# Substitutions in a nanobody against a bacterial thioredoxin-like protein

The target is a bacterial thioredoxin-like fold domain-containing protein.

Target sequence: MVKVEVFSSPGCGKCAQAKNMLKTIVEEMGQGRITWRDVNILEEMDYAVELGVMSSPAIAIDGKLAFSSLPSPDKLRTELGKRLV

Starting nanobody, numbered sequentially along the chain: EVKLVESGGGLVQPGGSLRLSCAASGRITGILTMGWYRQTPGKQRDLVAGITDDGRIKYGDSVKGRFTISRDNTKNTVYLQMNSLKPEDTAVYYCAALIPDPALGIHYIYWGQGTQVTVSS

Computed backbone of the complex, before any changes:
């Protein structure tokens, strides 16, 4: 099971884009193989700091920072695909 | 350019108190959350306390009941009242703030340069 975490904060336009992108890709690729959650930085800033997040949105995969900013859909698919083999 | 500046650190005996302040300056449209982190050499920064713009508060387990965070939104300033200080509280204390960049549609975490707190007999 691949664990994906999107770091977001309220009123962040690119955070909304990241969440919509991830929702679509998980439905496409990862039913039963990928789990994801929204990490609200206002409530979990300590966790974001631990992983080295410097801005929202950011994406972590299996507890490690994978994208420090909003990636393209293709880059996200490629990185998730590496973990599903 | 956003800048965070900590003050109020120093040397204090066990059982003593200190009050830290951190002021954010520059072009700031709002601050979503502010907090205090501390670091000893060779270790990661640990949460001390955080406070959101609507007043929700979180403390690290080791400081709960001894430290109190507050903020003044009119001055873009966060405070940390540290009571009953222990040698284990010795660290560099960093201020952090989550601040929107509306033009880019992202939010950044800014850090201060840190202030030393030393608790020793």
């Amino acid at each position: 099971m691949v664990k994906v975490e999107v770091f977001s904060s309220p009123g962040c336009g690119k955070c909304a884009q990241a969440k919509n992108m991830l929702k679509t890709i998980v439905e496409e690729m990862g039913q039963g193989r990928i789990t994801w959650r929204d990490v609200n930085i206002l409530e979990e800033m300590d966790y974001a700091v631990e992983l080295g997040v410097m801005s929202s949105p950011a994406i972590a995969i299996d507890g490690k920072l994978a994208f420090s900013s909003l990636p393209s859909p293709d880059k996200l698919r490629t990185e998730l695909g590496k973990r599903l083999v | 350019e956003v800048k965070l500046v900590e003050s109020g650190g120093g040397l204090v005996q066990p059982g003593g108190s200190l009050r830290l302040s951190c002021a954010a300056s520059g072009r700031i449209t709002g601050i979503l959350t502010m907090g205090w982190y501390r670091q000893t050499p060779g270790k990661q920064r640990d949460l001390v306390a955080g406070i959101t713009d609507d007043g929700r508060i979180k403390y690290g387990d080791s400081v709960k009941g001894r430290f109190t965070i507050s903020r003044d939104n009119t001055k873009n300033t966060v405070y940390l009242q540290m009571n009953s200080l222990k040698p284990e509280d010795t660290a560099v204390y960093y201020c952090a703030a989550l601040i929107p960049d509306p033009a880019l549609g992202i939010h950044y975490i800014y850090w201060g340069q840190g202030t030393q707190v030393t608790v020793s007999s």

All structures and binding outcomes here come from prediction, not from experiment.

## Thr33Asn/Gly105Asp

The binder is altered by Thr33Asn in CDR1, where threonine grazes target Leu42 and Met45, and Gly105Asp in CDR3, where glycine makes backbone hydrogen bonds with target Gly13 and Lys14. Its predicted grip is thereby tightened, and this candidate becomes the incumbent, the design on which further substitutions are made.

Asn33 hydrogen-bonds to the backbone of target Leu42 and rests against Met45. Asp105 stays bonded to Gly13 and Lys14 and fits more closely against Gly13. Polar groups meeting exposed target backbone may explain the gain, though neither substitution is tested alone.

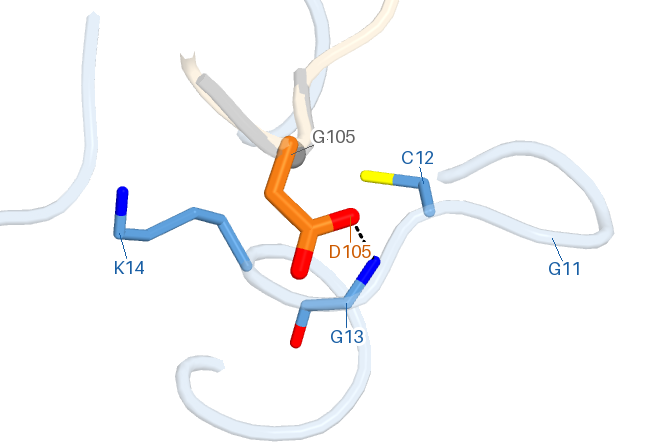
Gly105Asp beside target Gly13 and Lys14, with the old side chain gray, the new one orange and the target's residues blue. Each close-up shows one of several predicted models, with close polar atoms joined by dashes; the text counts only contacts that most of the models share.

## Arg56Ala/Asp105Gly/Ile106Val

Binder Arg56, in CDR2, brushes target Leu42 and Glu43, while binder Asp105 and Ile106 meet target Gly13 and Lys14. With alanine, glycine and valine in their places, the modelled interaction suffers, and the incumbent stays.

Ala56 has no lasting contact, Gly105 keeps only backbone bonds, and Val106 still reaches target Lys14. Losing the positive charge near Glu43 or the fit against Gly13 could be responsible.

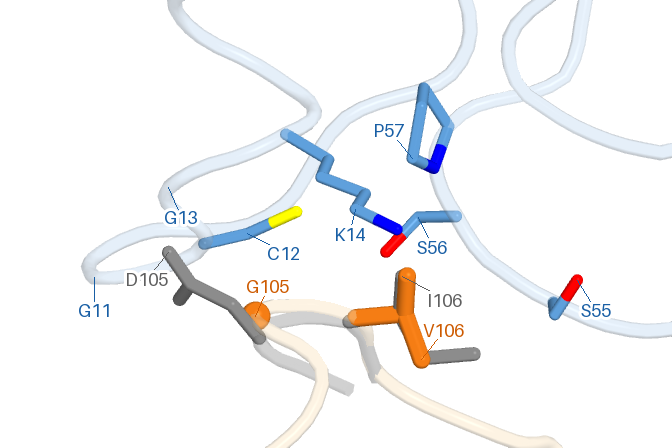
Asp105Gly and Ile106Val with target Gly13, Lys14 and Ser56.

## Leu98Asp/Ile106Thr/Tyr108Phe

In CDR3, Leu98, Ile106 and Tyr108 lie against target Ile41, Lys14 and Ser55, respectively. For the Leu98Asp/Ile106Thr/Tyr108Phe candidate, predicted binding deteriorates sharply, and it is dropped.

The binder shifts on the target. Asp98 hydrogen-bonds to target Ser9 and Thr106 to the Ser56 backbone, while Phe108 stays on Ser55, but framework Tyr37 and Leu47 leave target Val49 and Asp46. A carboxylate is probably a poor replacement for leucine beside the hydrophobic Ile41, although the other substitutions may contribute.

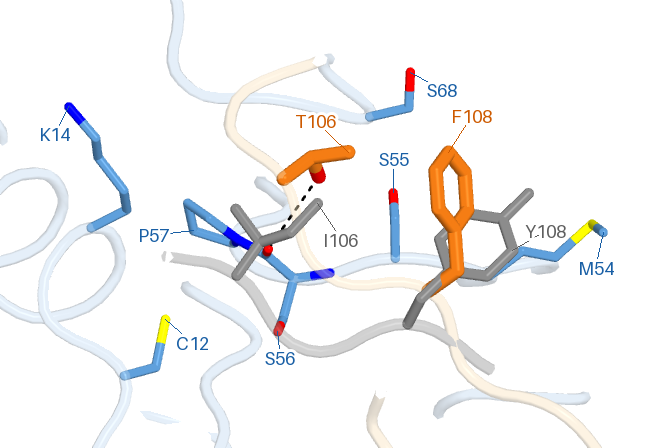
Ile106Thr and Tyr108Phe near target Lys14, Ser55 and Ser56.

## Asp105Gly/His107Asn

Binder Asp105 sits on target Gly13. Binder His107 hydrogen-bonds to target Ser9, lies against Gly11 and Cys12, and pairs with the Ser56 backbone. Here Asp105Gly/His107Asn keeps predicted binding about steady, so the incumbent is retained.

Gly105 loses the bonds to target Gly13 and Lys14, while Asn107 hydrogen-bonds to Ser9 and Ser56. Binder Leu32 and Leu98 also settle against target Leu42, so gains and losses may cancel.

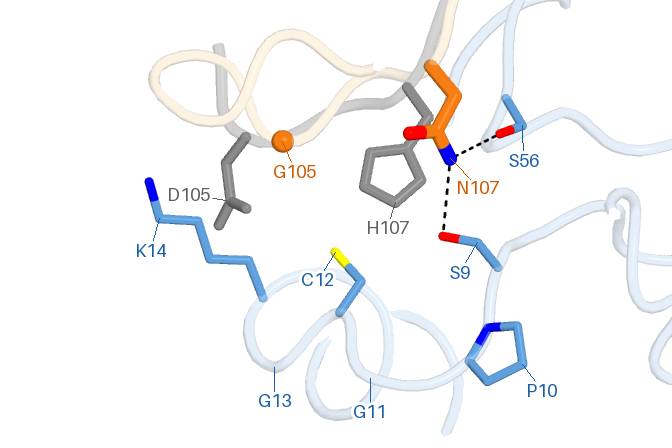
His107Asn and Asp105Gly with target Ser9, Gly13, Lys14 and Ser56.

## Ile109Met

Binder Ile109 touches target Met45 and Met54 and pairs with the Met54 backbone. The computed grip of the Ile109Met candidate loosens, and isoleucine stays.

Met109 keeps those contacts and adds target Val49, but binder Leu98 comes away from target Ile41. This hydrophobic patch may prefer a compact, branched side chain to a longer, flexible one.

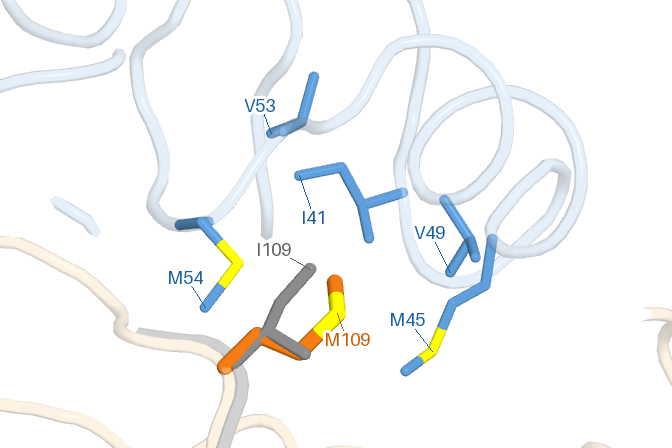
Ile109Met among target Ile41, Met45, Val49 and Met54.

## Arg56Tyr

Tyrosine replaces binder Arg56, which in the incumbent only skims target Leu42 and Glu43. The substitution lowers predicted binding steeply and is not kept.

Tyr56 leans on Glu43, and binder Thr52 gains contact with Leu42, so the contacts alone do not explain the loss. Arginine's attraction to the glutamate plausibly matters even without a steady salt bridge.

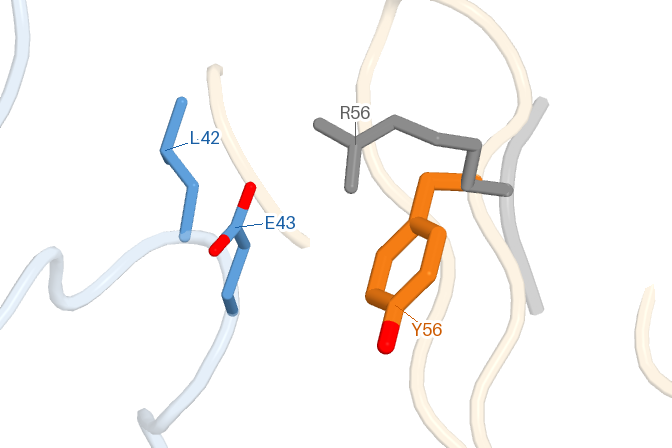
Arg56Tyr beside target Leu42 and Glu43.

## Leu32Ile

The binder is altered by Leu32Ile in CDR1, where leucine lightly touches target Ser9, Pro10 and Leu42. Its modelled grip is greatly loosened, and the incumbent stands.

Ile32 only grazes Pro10. Neighbouring contacts rearrange, with framework Tyr37 and Leu47 losing target Val49 and Asp46. Branching next to the backbone may change how CDR1 sits and so disturb the wider interface.

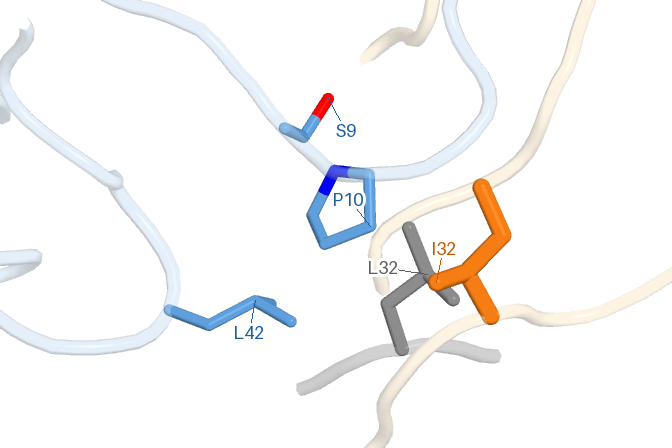
Leu32Ile near target Ser9, Pro10 and Leu42.

## Leu32Val/Leu104Asp/His107Phe

Binder Leu32 skims target Ser9, Pro10 and Leu42, Leu104 skims target Lys14, and His107 hydrogen-bonds to target Ser9. With valine, aspartate and phenylalanine there, the predicted interaction suffers badly, and the candidate is discarded.

Val32 and Phe107 both reach target Leu42, but the phenyl ring cannot hydrogen-bond to Ser9. Asp104 finds no steady partner, and binder Asp105 lets go of target Gly13 and Lys14. Lost polar anchoring is a likely cause, and branching at position 32 may again contribute.

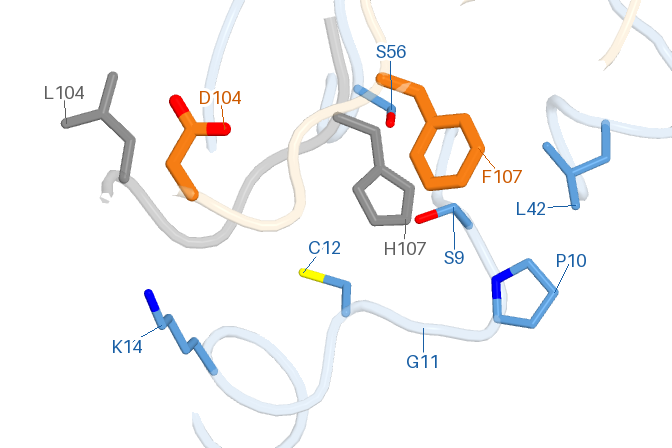
His107Phe and Leu104Asp with target Ser9, Lys14 and Leu42.

## Tyr108Ile

Binder Tyr108 rests against target Ser55. For the Tyr108Ile candidate, binding is predicted to improve, and it becomes the incumbent.

Ile108 makes only glancing contact with target Met54 and Ser55, so the contacts do not account for the gain. A β-branched residue may favor the extended conformation in which its neighbours, 107 and 109, pair with the target backbone.

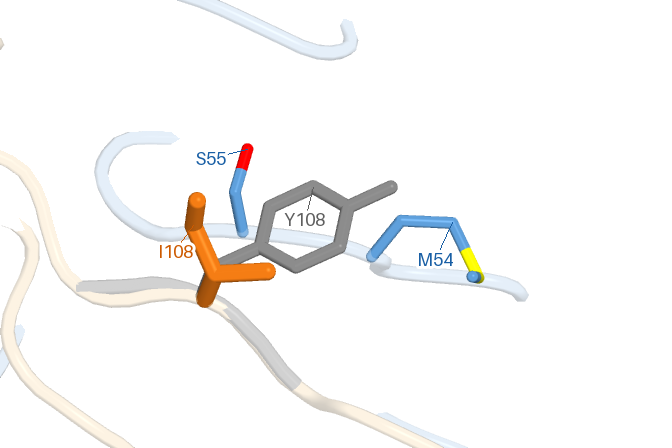
Tyr108Ile beside target Met54 and Ser55.

## Ile28Val/Asp54Gly/His107Ser

Binder Ile28 and Asp54 have no lasting target contact, whereas His107 engages target Ser9, Gly11, Cys12 and Ser56. The predicted grip of the Ile28Val/Asp54Gly/His107Ser candidate tightens, and all three substitutions are carried forward.

Ser107 keeps the bonds to Ser9 and Ser56 and gains a further hydrogen bond to Ser56. Binder Leu32 and Thr52 close onto target Leu42, and Tyr37 onto target Asp46, though Ile109 leaves target Met45. A small polar residue may let the binder seat better. Val28 and Gly54 remain out of contact, but indirect effects cannot be excluded.

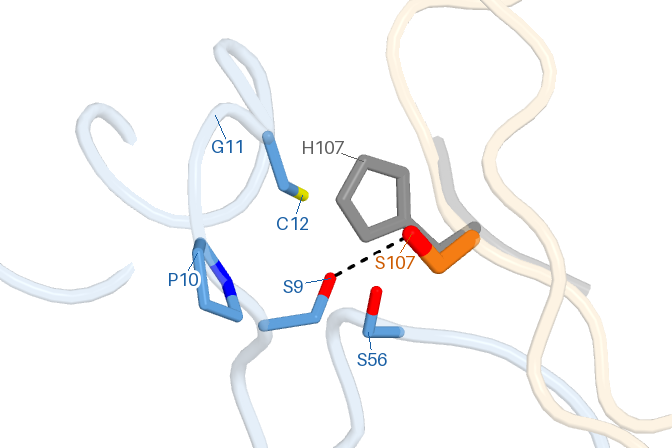
His107Ser with target Ser9, Gly11, Cys12 and Ser56.

## Arg56Leu/Ser107Leu

Binder Arg56 now forms a salt bridge with target Glu43, and Ser107 bonds to target Ser9 and Ser56. Here leucine at both positions lowers expected binding, leaving the incumbent in place.

Leu56 touches Glu43 without pairing its charge. Leu107 keeps the backbone pairing with Ser56 but loses Ser9, and binder Asp105 slips off target Gly13. Hydrophobic contact seems a poor exchange for these polar bonds.

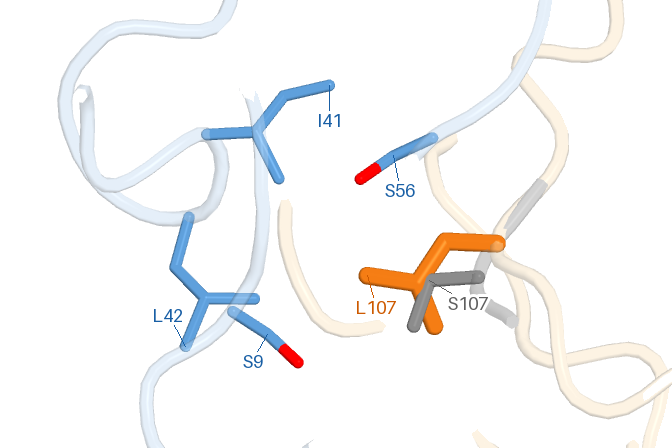
Ser107Leu among target Ser9, Ile41, Leu42 and Ser56.

## Asp105Asn/Ile106Pro

The binder is altered by Asp105Asn, where aspartate bonds to target Gly13 and Lys14, and Ile106Pro, where isoleucine lies against target Lys14 and Ser56. Its computed grip is much loosened, and neither substitution is kept.

Asn105 has no stable contact, and Pro106 merely brushes target Ser56 and Pro57. Proline's restricted backbone may pull this part of CDR3 away, though the lost charge could also matter.

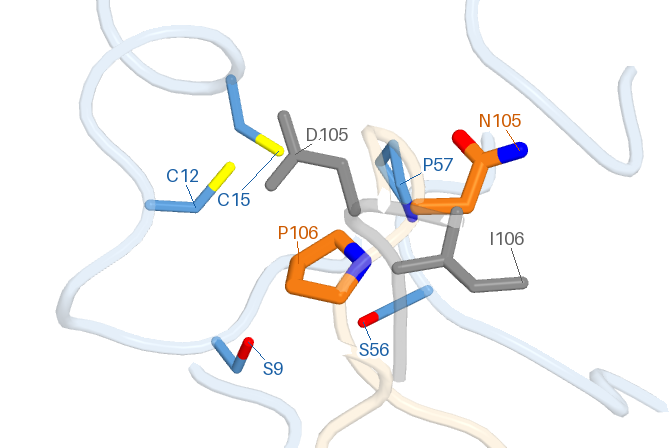
Asp105Asn and Ile106Pro near target Cys12, Ser56 and Pro57, with the old binder laid onto the new pose.

## Asn33Ile/Leu98Tyr/Ile109Tyr

Binder Asn33 bonds to the backbone of target Leu42, Leu98 touches target Ile41, and Ile109 holds target Met54. With isoleucine at 33 and tyrosine at 98 and 109, the modelled interaction suffers heavily, and the incumbent remains.

The new side chains spread over target Ile41, Leu42, Met45 and Val49, and Tyr98 hydrogen-bonds to target Ser9 and Ser56. However, the bond to Leu42 disappears, as does the extra bond from binder Ser107 to Ser56. The added bulk probably crowds the centre of the interface.

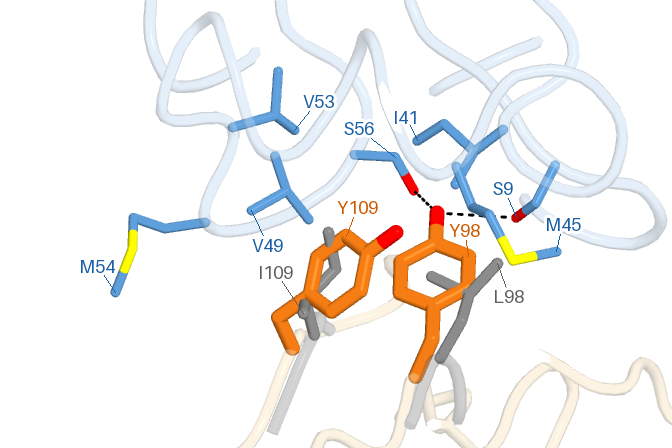
Ile109Tyr and Leu98Tyr with target Ser9, Ile41, Val49 and Met54.

## Ser107Asn

Binder Ser107 links target Ser9 and Ser56. For the Ser107Asn candidate, predicted binding deteriorates, so serine stays.

Asn107 still bonds to Ser9, keeps the backbone pairing with Ser56 and reaches the backbone of target Pro10, but gives up the extra Ser56 bond. Serine's smaller size appears to suit this space better.

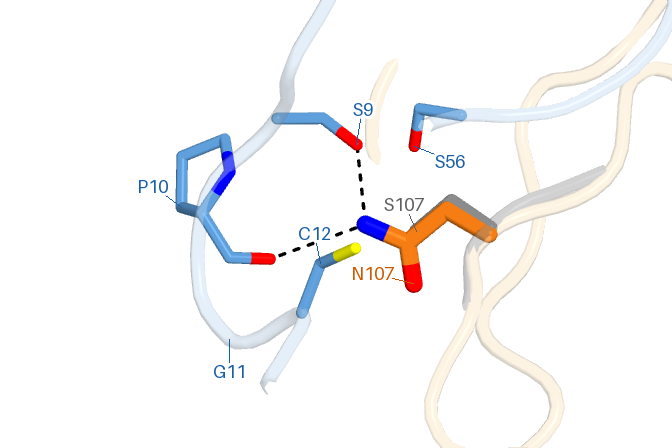
Ser107Asn beside target Ser9, Pro10 and Ser56.

## Lys58Arg/Ile109Met

Binder Lys58, in CDR2, forms a salt bridge with target Asp46, and Ile109 sits against target Met54. The modelled grip of the Lys58Arg/Ile109Met candidate loosens markedly, and it is set aside.

Arg58 keeps the salt bridge and bonds to the backbone of target Glu43, while Met109 adds target Met45. Target Leu42, however, loses its bond to binder Asn33 and its contact with Thr52. Methionine was already unfavorable in an earlier incumbent, so arginine's share is uncertain.

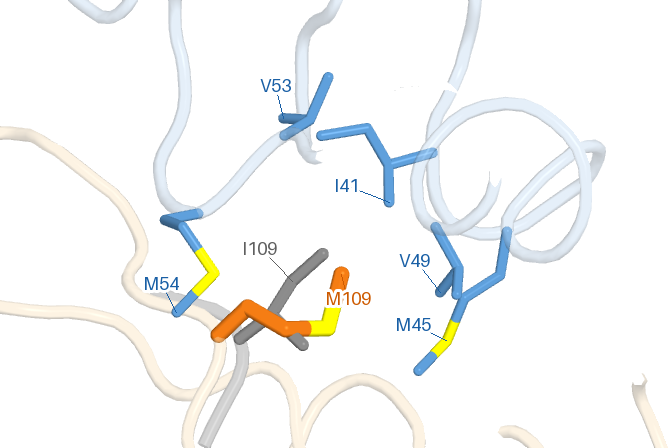
Ile109Met with target Met45, Val49 and Met54.

## Arg56Lys

Lysine replaces binder Arg56, the salt-bridge partner of target Glu43. This keeps predicted binding roughly steady, and the incumbent retains arginine.

Lys56 makes the same salt bridge. Together with the alanine, tyrosine and leucine candidates, this suggests that positive charge is what counts here.

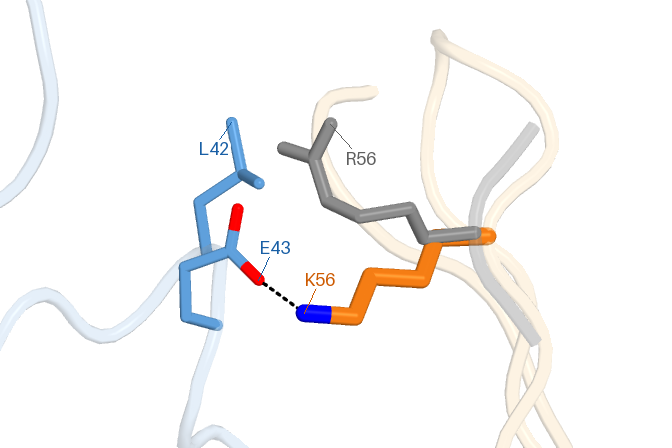
Arg56Lys beside target Leu42 and Glu43.

## Leu104Glu/Ile109Trp

The binder is altered by Leu104Glu, where leucine grazes target Lys14, and Ile109Trp, where isoleucine holds target Met54. Its predicted grip is greatly loosened, and the candidate is rejected.

Glu104 forms a salt bridge with Lys14, and Trp109 covers target Ile41, Met45, Val49 and Met54. Yet binder Asn33 loses its bond to target Leu42, and framework Tyr37 and Leu47 leave target Asp46. The indole may wedge the surfaces apart, though an acidic residue at 104 could also carry a cost.

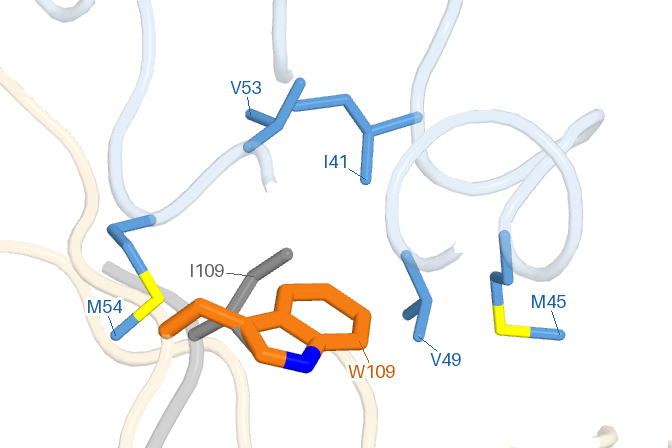
Ile109Trp among target Ile41, Met45, Val49 and Met54.

## The final design: Ile28Val/Thr33Asn/Asp54Gly/Gly105Asp/His107Ser/Tyr108Ile

The last incumbent is the best design overall. It is predicted to bind far better than the starting nanobody, and its interface is modelled with confidence.

Final sequence: EVKLVESGGGLVQPGGSLRLSCAASGRVTGILNMGWYRQTPGKQRDLVAGITDGGRIKYGDSVKGRFTISRDNTKNTVYLQMNSLKPEDTAVYYCAALIPDPALDISIIYWGQGTQVTVSS

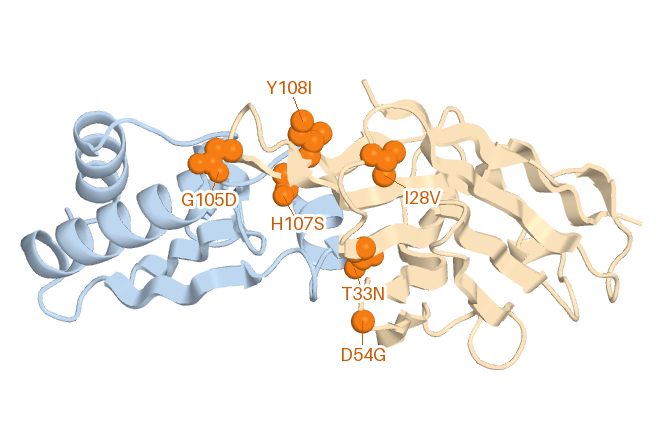
The whole final complex, with the target pale blue, the binder pale orange and the side chains that differ from the start as orange spheres.

## What this target wants from a binder

The predictions favor a CDR3 that pairs with the target's backbone: binder 105 with target Gly13 and Lys14, 107 with Ser56, and 109 with Met54. The preferred side chains are aspartate at 105, a small hydrogen-bonding serine at 107 facing target Ser9, and isoleucine at 106, 108 and 109. Of the substitutions kept, only Tyr108Ile shows its benefit in isolation.

Around target Ile41 to Val49, they favor moderately sized hydrophobic residues, binder Leu32 and Leu98, with Asn33 bonding to the backbone of target Leu42. Framework Tyr37, Leu47 and Trp111 cover target Asp46 and Val49. The target's acidic residues are best met by positive charge: arginine or lysine at binder 56 for Glu43, and lysine at 58 for Asp46.

The predictions disfavor an uncharged residue at binder 56, β-branching at 32, and longer or bulkier side chains at 109. On the weaker evidence of combined substitutions, they also disfavor hydrophobic residues at 107, proline at 106, acids at 104, and aspartate or tyrosine at 98. Extra local contact often comes with losses elsewhere and weaker predicted binding, so a side chain is best judged by how the whole binder sits.